# Substitutions in a minibinder against S100 calcium binding protein B

The target is S100 calcium binding protein B.

Target sequence: MSELEKAMVAIMDAFHRYAGKEGDEHKLKKAELKELLNHELPHFLGEIHDQETVDKVMEALDSDGDAECDFQEFVAFVAMVTAACHASLEQE

Starting binder sequence: SARRYRRAILRVLRLLINRSIPRLKARYRAARRRLAAAGGDGEERRRIEEEIRELRRGISQQTRMYRWASDELANN

Modelled complex:
Amino acid sequence: MSELEKAMVAIMDAFHRYAGKEGDEHKLKKAELKELLNHELPHFLGEIHDQETVDKVMEALDSDGDAECDFQEFVAFVAMVTAACHASLEQE
Amino acid sequence: SARRYRRAILRVLRLLINRSIPRLKARYRAARRRLAAAGGDGEERRRIEEEIRELRRGISQQTRMYRWASDELANN
């Protein structure tokens, strides 16, 4: 398996580690999303400790308004974080 | 729409980074004070100096990420 394919599997595995702890194993609730971001992306995004910030993040990611984040929405967010990180390297 | 969704993600990315940068800067300043107080203890100083380098890299990276996201919002 290529390094790119391994990276894609890692994204899938990260989502599944947190999704469904409190219900639907295919979606992230606010608490699960907060836990995922704090554990998996603290160096890129910092840590989230307040409910207001969690609410704002979920609102932005939740394109269909069900107050949960599905895998497609999560991948879109990861892609945006990756683009920002990539741009930050090219400006050094 | 795709454009509106992309802009919402960019805004929340900026929100997260903007909250994180002041915390990193506060940790950087505290680490600088700890280094000044450490005196001549070589092992303690080396550990604090590495922490300072990591914080500087993080602040710089997040600052550039914030700038990129801001430029994307202004140009989209």

Nothing here is measured: the structures and the effects on binding are all computed predictions.

## Variant 1: p.Arg19Glu

Should you expect p.Arg19Glu in the binder to leave binding intact, or change it?

Prediction: Leave it intact. Arg19, on binder helix 1, forms a salt bridge with target Asp50 and both touches and hydrogen-bonds to target Thr53. Glutamate gives these up and puts a like charge near Asp50. Binder Arg23 also trades a hydrogen bond to the target's Glu47 backbone for contact with His49. The salt bridge appears dispensable. The starting design remains the incumbent, meaning the best design so far and the basis of the next variant.

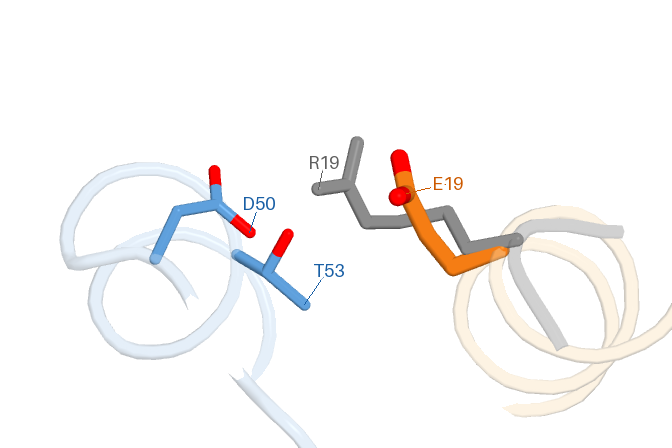
p.Arg19Glu near target Asp50 and Thr53, with the old side chain gray, the new one orange and target residues blue. The close-ups each come from a single predicted structure, whose polar contacts are dashed; the text counts only contacts that most of the models share.

## Variant 2: p.Leu10Phe

Is p.Leu10Phe a neutral change as far as binding goes?

Prediction: No, it is detrimental. Leu10, on helix 1, rests against target Met80. The variant cannot be placed reliably on the target, but a rigid aromatic ring may be too bulky here. Leucine stays.

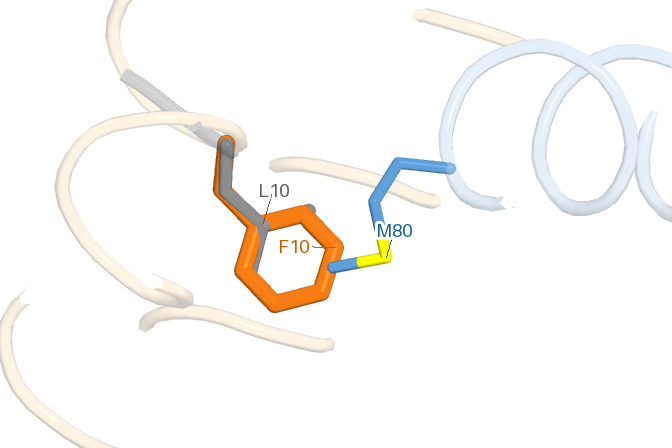
p.Leu10Phe beside target Met80.

## Variant 3: p.Tyr66Arg

If you try p.Tyr66Arg, what outcome for binding do you anticipate?

Prediction: Essentially no change. Neither side chain at this helix 2 position makes lasting contact with the target, which probably explains the tolerance. Binder Leu13 picks up contact with target Met80 without evident benefit, and the incumbent stands.

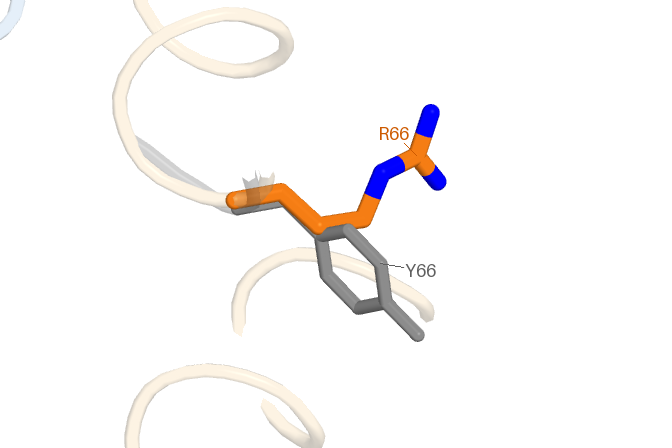
p.Tyr66Arg, with no target residue close enough to draw.

## Variant 4: p.Gln62Gly

Would p.Gln62Gly disrupt binding to the target?

Prediction: Yes, binding suffers. Gln62, on helix 2, hydrogen-bonds to the backbone of target Phe44. The variant's placement is uncertain, but glycine has no side chain to offer and tends to loosen helices, and either could account for the decline. Glutamine is retained.

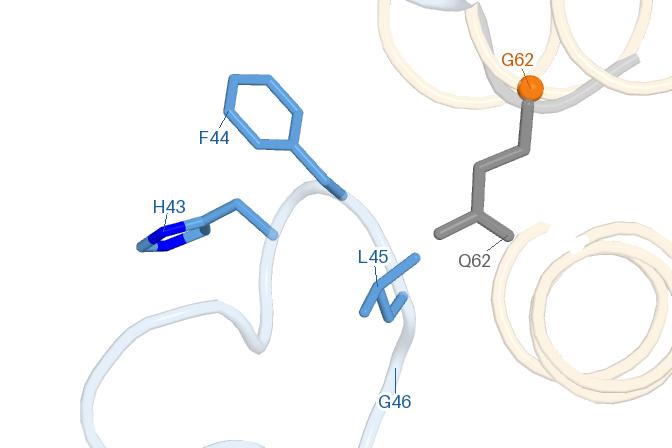
p.Gln62Gly with target His43, Phe44, Leu45 and Gly46.

## Variant 5: p.Trp68Leu

What is p.Trp68Leu likely to do to binding?

Prediction: Likely diminish it greatly. Trp68, on helix 2, lies across target Met80, Ala83, Ala84 and Ala87. Small alanines leave a shallow surface suited to a broad ring. No dependable model of the variant complex emerges, but leucine presumably covers too little of this patch. Tryptophan stays.

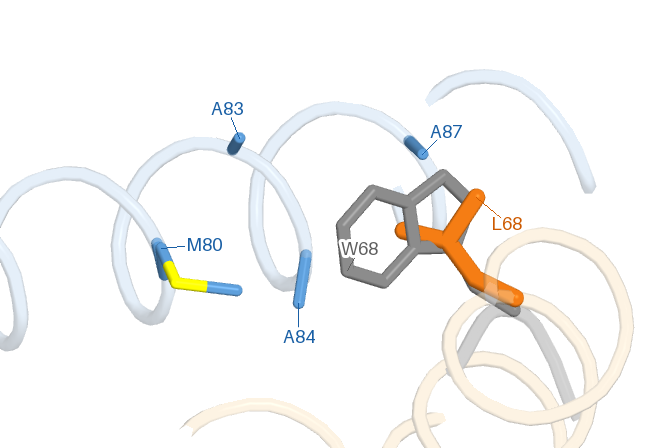
p.Trp68Leu against target Met80, Ala83, Ala84 and Ala87.

## Variant 6: p.Met65Trp

Should you expect p.Met65Trp to preserve binding, or change it?

Prediction: Change it, much for the worse. Met65, on helix 2, fits against target Ala84 and Cys85. Where tryptophan would sit is unresolved, though its rigid rings may not fit a space that accepts a slender, flexible chain. The incumbent holds.

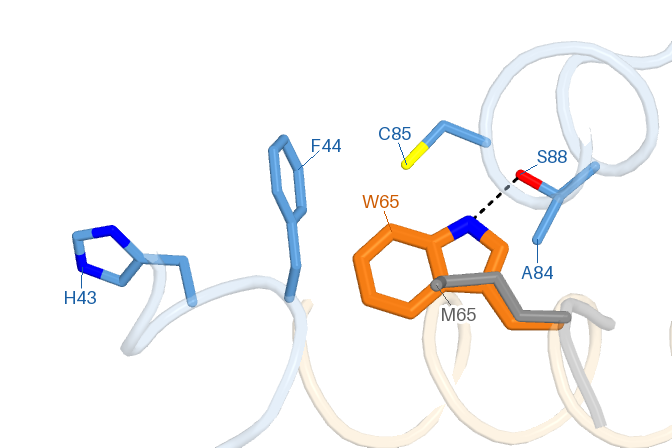
p.Met65Trp among target His43, Phe44, Ala84, Cys85 and Ser88.

## Variant 7: p.Arg19Tyr

Is p.Arg19Tyr neutral for binding?

Prediction: No, it is strongly detrimental. Arginine's contacts with target Asp50 and Thr53 are removed, and the new arrangement is uncertain. Since glutamate is tolerated here, the aromatic ring is a likelier culprit than the missing salt bridge. Arginine stays.

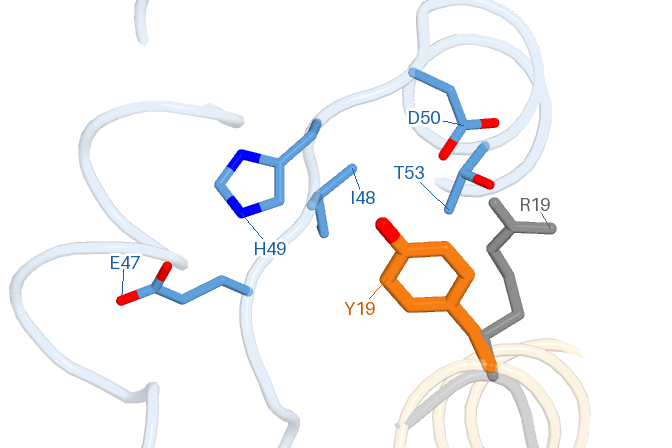
p.Arg19Tyr laid onto the earlier design's pose, near target Ile48, His49, Asp50 and Thr53.

## Variant 8: p.Met65Ile

If you put p.Met65Ile into the binder, what do you anticipate?

Prediction: A decline, though smaller than with tryptophan. Isoleucine resembles methionine in size and hydrophobicity, yet gives no trustworthy bound structure. Together, the two replacements suggest that the space by target Ala84 and Cys85 prefers a pliable, unbranched chain. Methionine is kept.

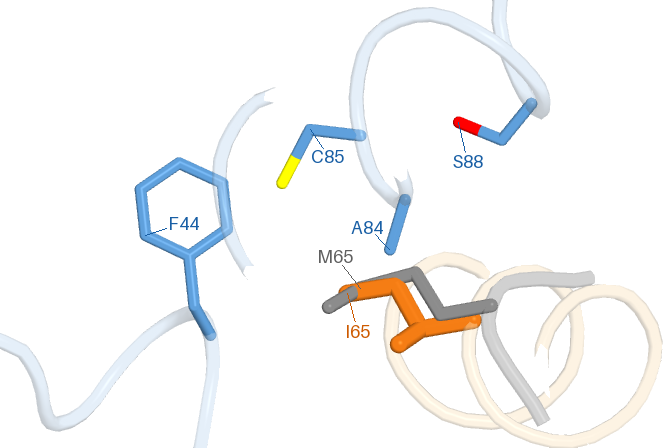
p.Met65Ile with target Phe44, Ala84, Cys85 and Ser88.

## Variant 9: p.Leu10Trp

Would p.Leu10Trp disrupt binding?

Prediction: Yes, it weakens binding. What replaces leucine's contact with target Met80 cannot be modelled with confidence. Both aromatic residues fare worse here, so a larger hydrophobic surface apparently does not make up for a poorer shape. The incumbent is unchanged.

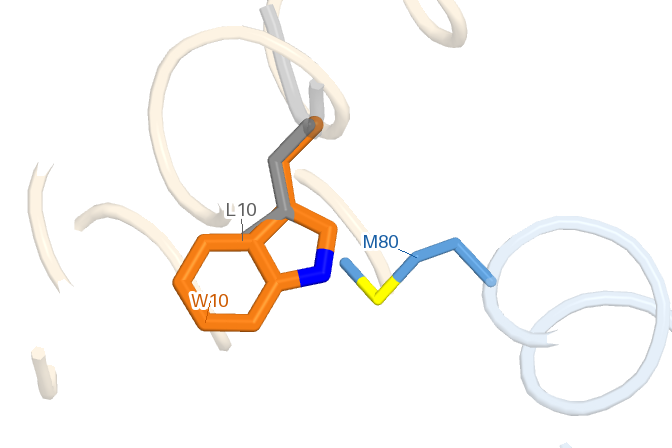
p.Leu10Trp beside target Met80.

## Variant 10: p.Ala8Val

What is the likely effect of p.Ala8Val on binding?

Prediction: It likely diminishes it. Ala8, on helix 1, meets target Ala60. The variant's geometry is unsettled, but two facing alanines imply a close approach that valine could crowd. Valine also favors helices less. Alanine stays.

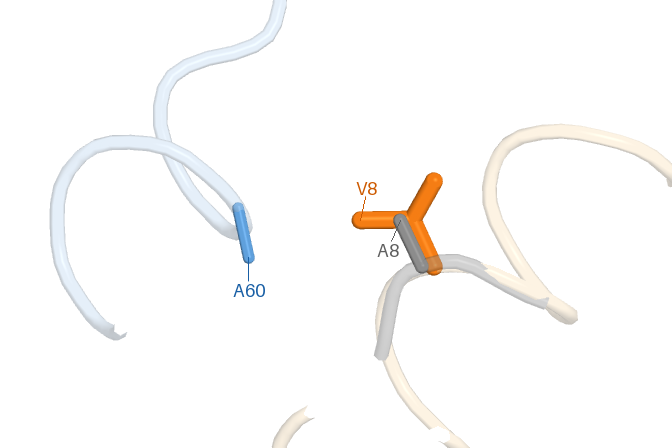
p.Ala8Val next to target Ala60.

## Variant 11: p.Val12Lys

Should you expect p.Val12Lys to leave binding intact, or alter it?

Prediction: Alter it, sharply for the worse. Val12, on helix 1, nestles against target Val57 and Ala60. The variant finds no convincing placement, plausibly because burying a long, charged side chain against nonpolar residues is costly. Valine is retained.

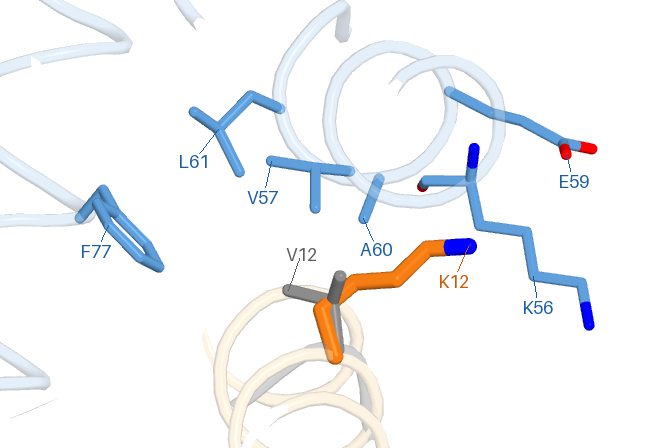
p.Val12Lys laid onto the earlier design's pose, near target Val57, Ala60, Leu61 and Phe77.

## Variant 12: p.Arg23Ser

Is p.Arg23Ser a neutral substitution?

Prediction: No, it is detrimental to binding. Arg23, on helix 1, hydrogen-bonds to the backbone of Glu47 in a target loop. Serine is probably too short to reach that loop, although the variant's model is too uncertain to confirm this. The incumbent stands.

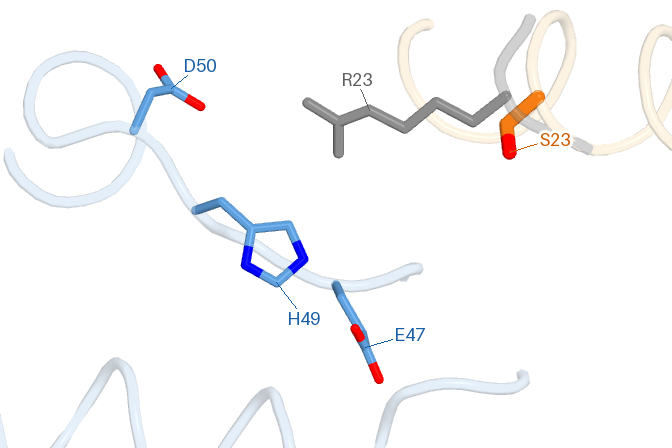
p.Arg23Ser with target Glu47, His49 and Asp50.

## Variant 13: p.Trp68Ile

If you try p.Trp68Ile, how do you expect binding to respond?

Prediction: With a decline. The new contacts cannot be established, but isoleucine, like leucine, probably cannot span the target surface from Met80 to Ala87. Why it costs less than leucine is unexplained. Tryptophan stays.

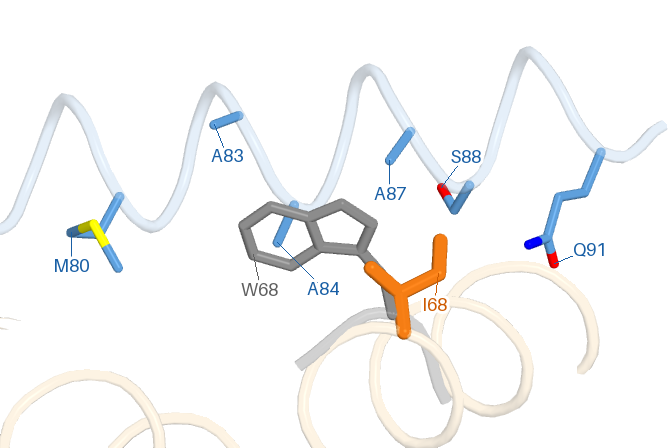
p.Trp68Ile near target Met80, Ala83, Ala84 and Ala87.

## Variant 14: p.Ser20Asn

Would p.Ser20Asn disrupt binding to the target?

Prediction: No, it enhances binding. Ser20, on helix 1, only grazes target Leu45 and Gly46, whereas asparagine settles against both. The longer side chain seems to fill a gap where a target helix gives way to a loop. Elsewhere, binder Leu13 gains contact with target Met80 and binder Arg6 loses it. This variant becomes the incumbent.

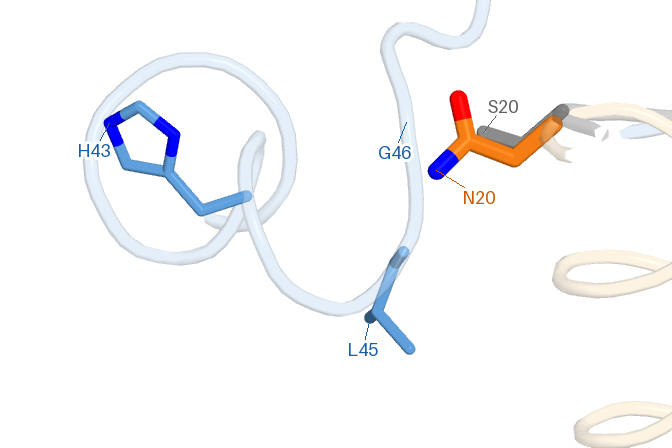
p.Ser20Asn beside target His43, Leu45 and Gly46.

## Variant 15: p.Arg19Tyr alongside Asn20

With Asn20 now in the binder, what is p.Arg19Tyr likely to do to binding?

Prediction: Likely diminish it greatly, as before. The salt bridge to target Asp50 and the contact with Thr53 disappear. Tyrosine instead touches target Ile48 and Asp50 and hydrogen-bonds to Asp50 and the His49 backbone, while binder Leu16 reaches target Phe77. These contacts do not explain so large a loss, though accommodating the ring may strain the loop. The substitution is dropped.

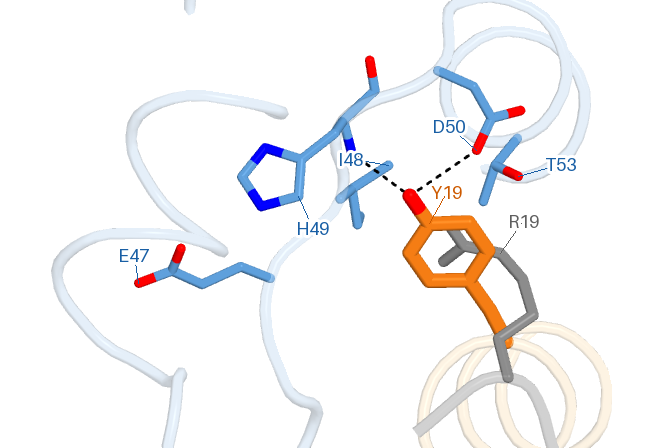
p.Arg19Tyr with target Glu47, Ile48, His49, Asp50 and Thr53.

## Variant 16: p.Trp68Val

Should you expect p.Trp68Val to leave binding as it is, or change it?

Prediction: Change it, much for the worse. Of tryptophan's target partners, valine keeps only Ala87, letting go of Met80, Ala83 and Ala84. Binder Arg6 replaces Leu13 against target Met80, and binder Arg64 meets target Glu92, but these shifts evidently do not compensate. Every smaller residue tried here points to a need for broad coverage, and Trp68 remains.

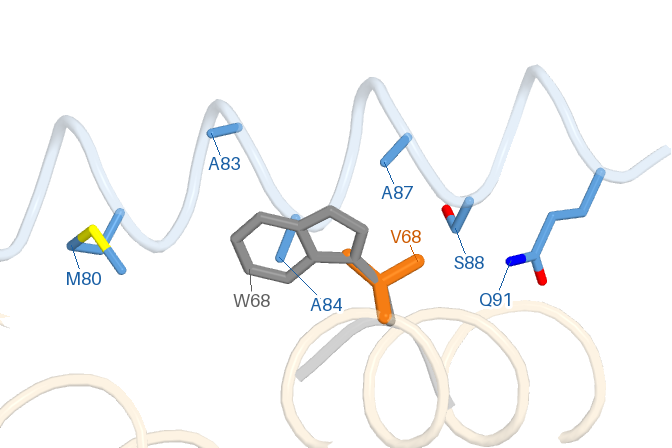
p.Trp68Val near target Met80, Ala83, Ala84 and Ala87.

## Variant 17: p.Arg6Met

Is p.Arg6Met neutral as far as binding goes?

Prediction: Yes, neutral. In the incumbent, Arg6 on helix 1 only brushes target Met80, and methionine makes fuller contact. That may add little because binder Ile9, Leu10 and Trp68 already cover Met80. The incumbent keeps arginine.

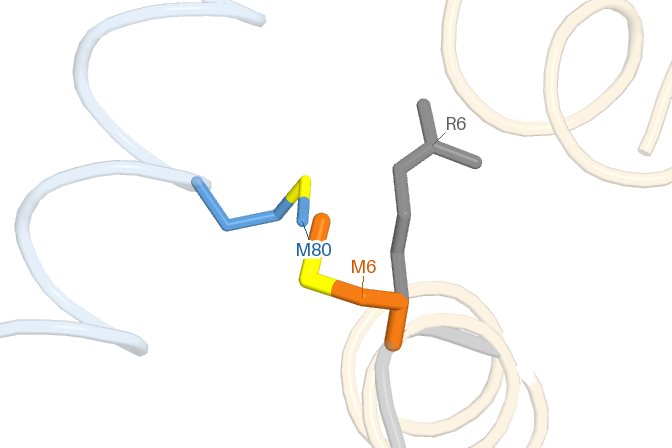
p.Arg6Met beside target Met80.

## Variant 18: p.Tyr5His

If you introduce p.Tyr5His, what outcome for binding do you anticipate?

Prediction: An improvement. Tyr5, on helix 1, touches target Leu61 and Ser63 and hydrogen-bonds to the Leu61 backbone. Histidine gives up the packing against Leu61, keeps Ser63, and bonds to the backbone of both Ala60 and Leu61. Its compact polar ring may better suit the exposed backbone at the end of this target helix. Binder Arg6 also regains contact with target Met80. His5 joins Asn20 in the incumbent.

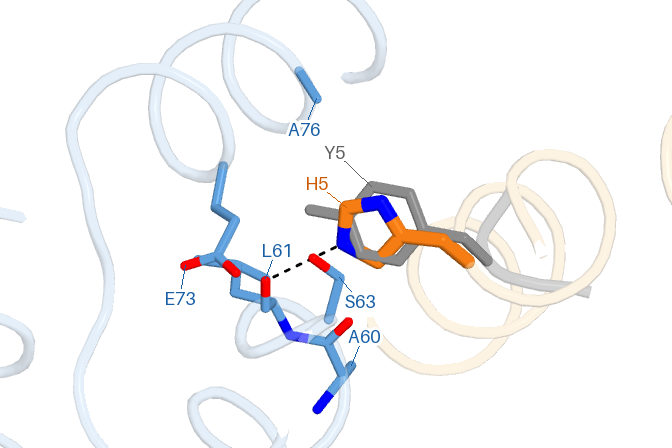
p.Tyr5His with target Ala60, Leu61, Ser63, Glu73 and Ala76.

## Variant 19: p.Ile9Leu

Would p.Ile9Leu disrupt binding?

Prediction: No, it enhances binding. Ile9, on helix 1, sits against target Ala76, Phe77 and Met80. Leucine keeps these partners and adds target Leu61, while binder Arg6 loses touch with Met80. Moving the branch one carbon outward probably fills this hydrophobic pocket better at the same size. Leu9 is carried forward.

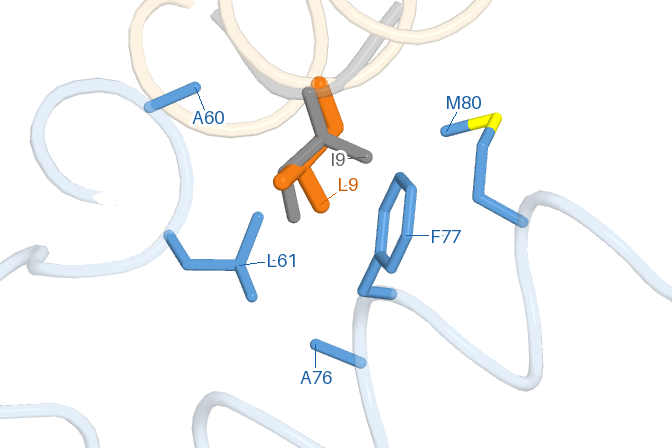
p.Ile9Leu among target Ala60, Leu61, Ala76, Phe77 and Met80.

## The combination p.Tyr5His/p.Ile9Leu/p.Ser20Asn

This last incumbent is the best design overall. It is predicted to bind far better than the start, and its interface is modelled with confidence.

Final sequence: SARRHRRALLRVLRLLINRNIPRLKARYRAARRRLAAAGGDGEERRRIEEEIRELRRGISQQTRMYRWASDELANN

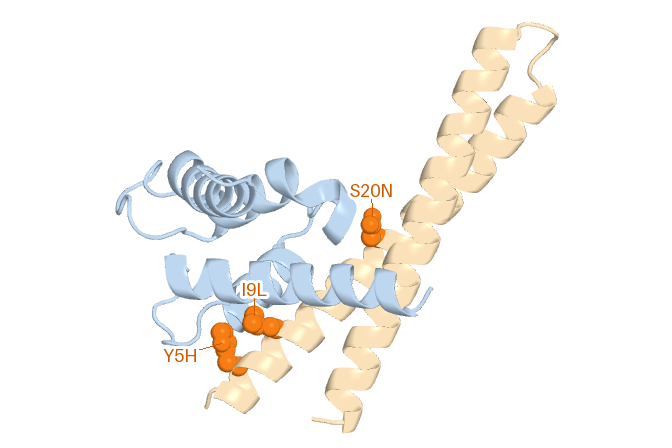
The final complex, with the target pale blue, the binder pale orange and side chains that differ from the start as orange spheres.

## What this target wants from a binder

On binder helix 1, the predictions favor closely fitted aliphatic side chains. Ala8 and Val12 meet target Ala60, Leu9 fills the pocket of target Leu61, Ala76, Phe77 and Met80, and Leu10 also covers Met80. Binder Leu15 lies against target Lys56, and Leu16 against target Leu45, Ile48 and Val57, though no variant tests either. Compact polar residues are preferred on both sides of this strip: His5 for the backbone of target Ala60 and Leu61, and Asn20 against target Leu45 and Gly46.

On helix 2, the predictions favor the broad ring of Trp68 over the target's alanine-rich patch, flexible Met65 by target Ala84 and Cys85, and Gln62 bonding to the target's Phe44 backbone. In the final model, binder Arg64 and Arg67 add untested polar contacts around target Ser88, Gln91 and Glu92.

The predictions argue against aromatic rings at binder positions 10, 19 and 65, branching near the backbone at 8 and 65, lysine at 12, glycine at 62 and smaller aliphatic residues at 68. Serine at 23 is also unfavorable in the starting design, although Arg23 is not among the final contacts. Extra contacts alone, as with Met6 or Tyr19, do not ensure better predicted binding.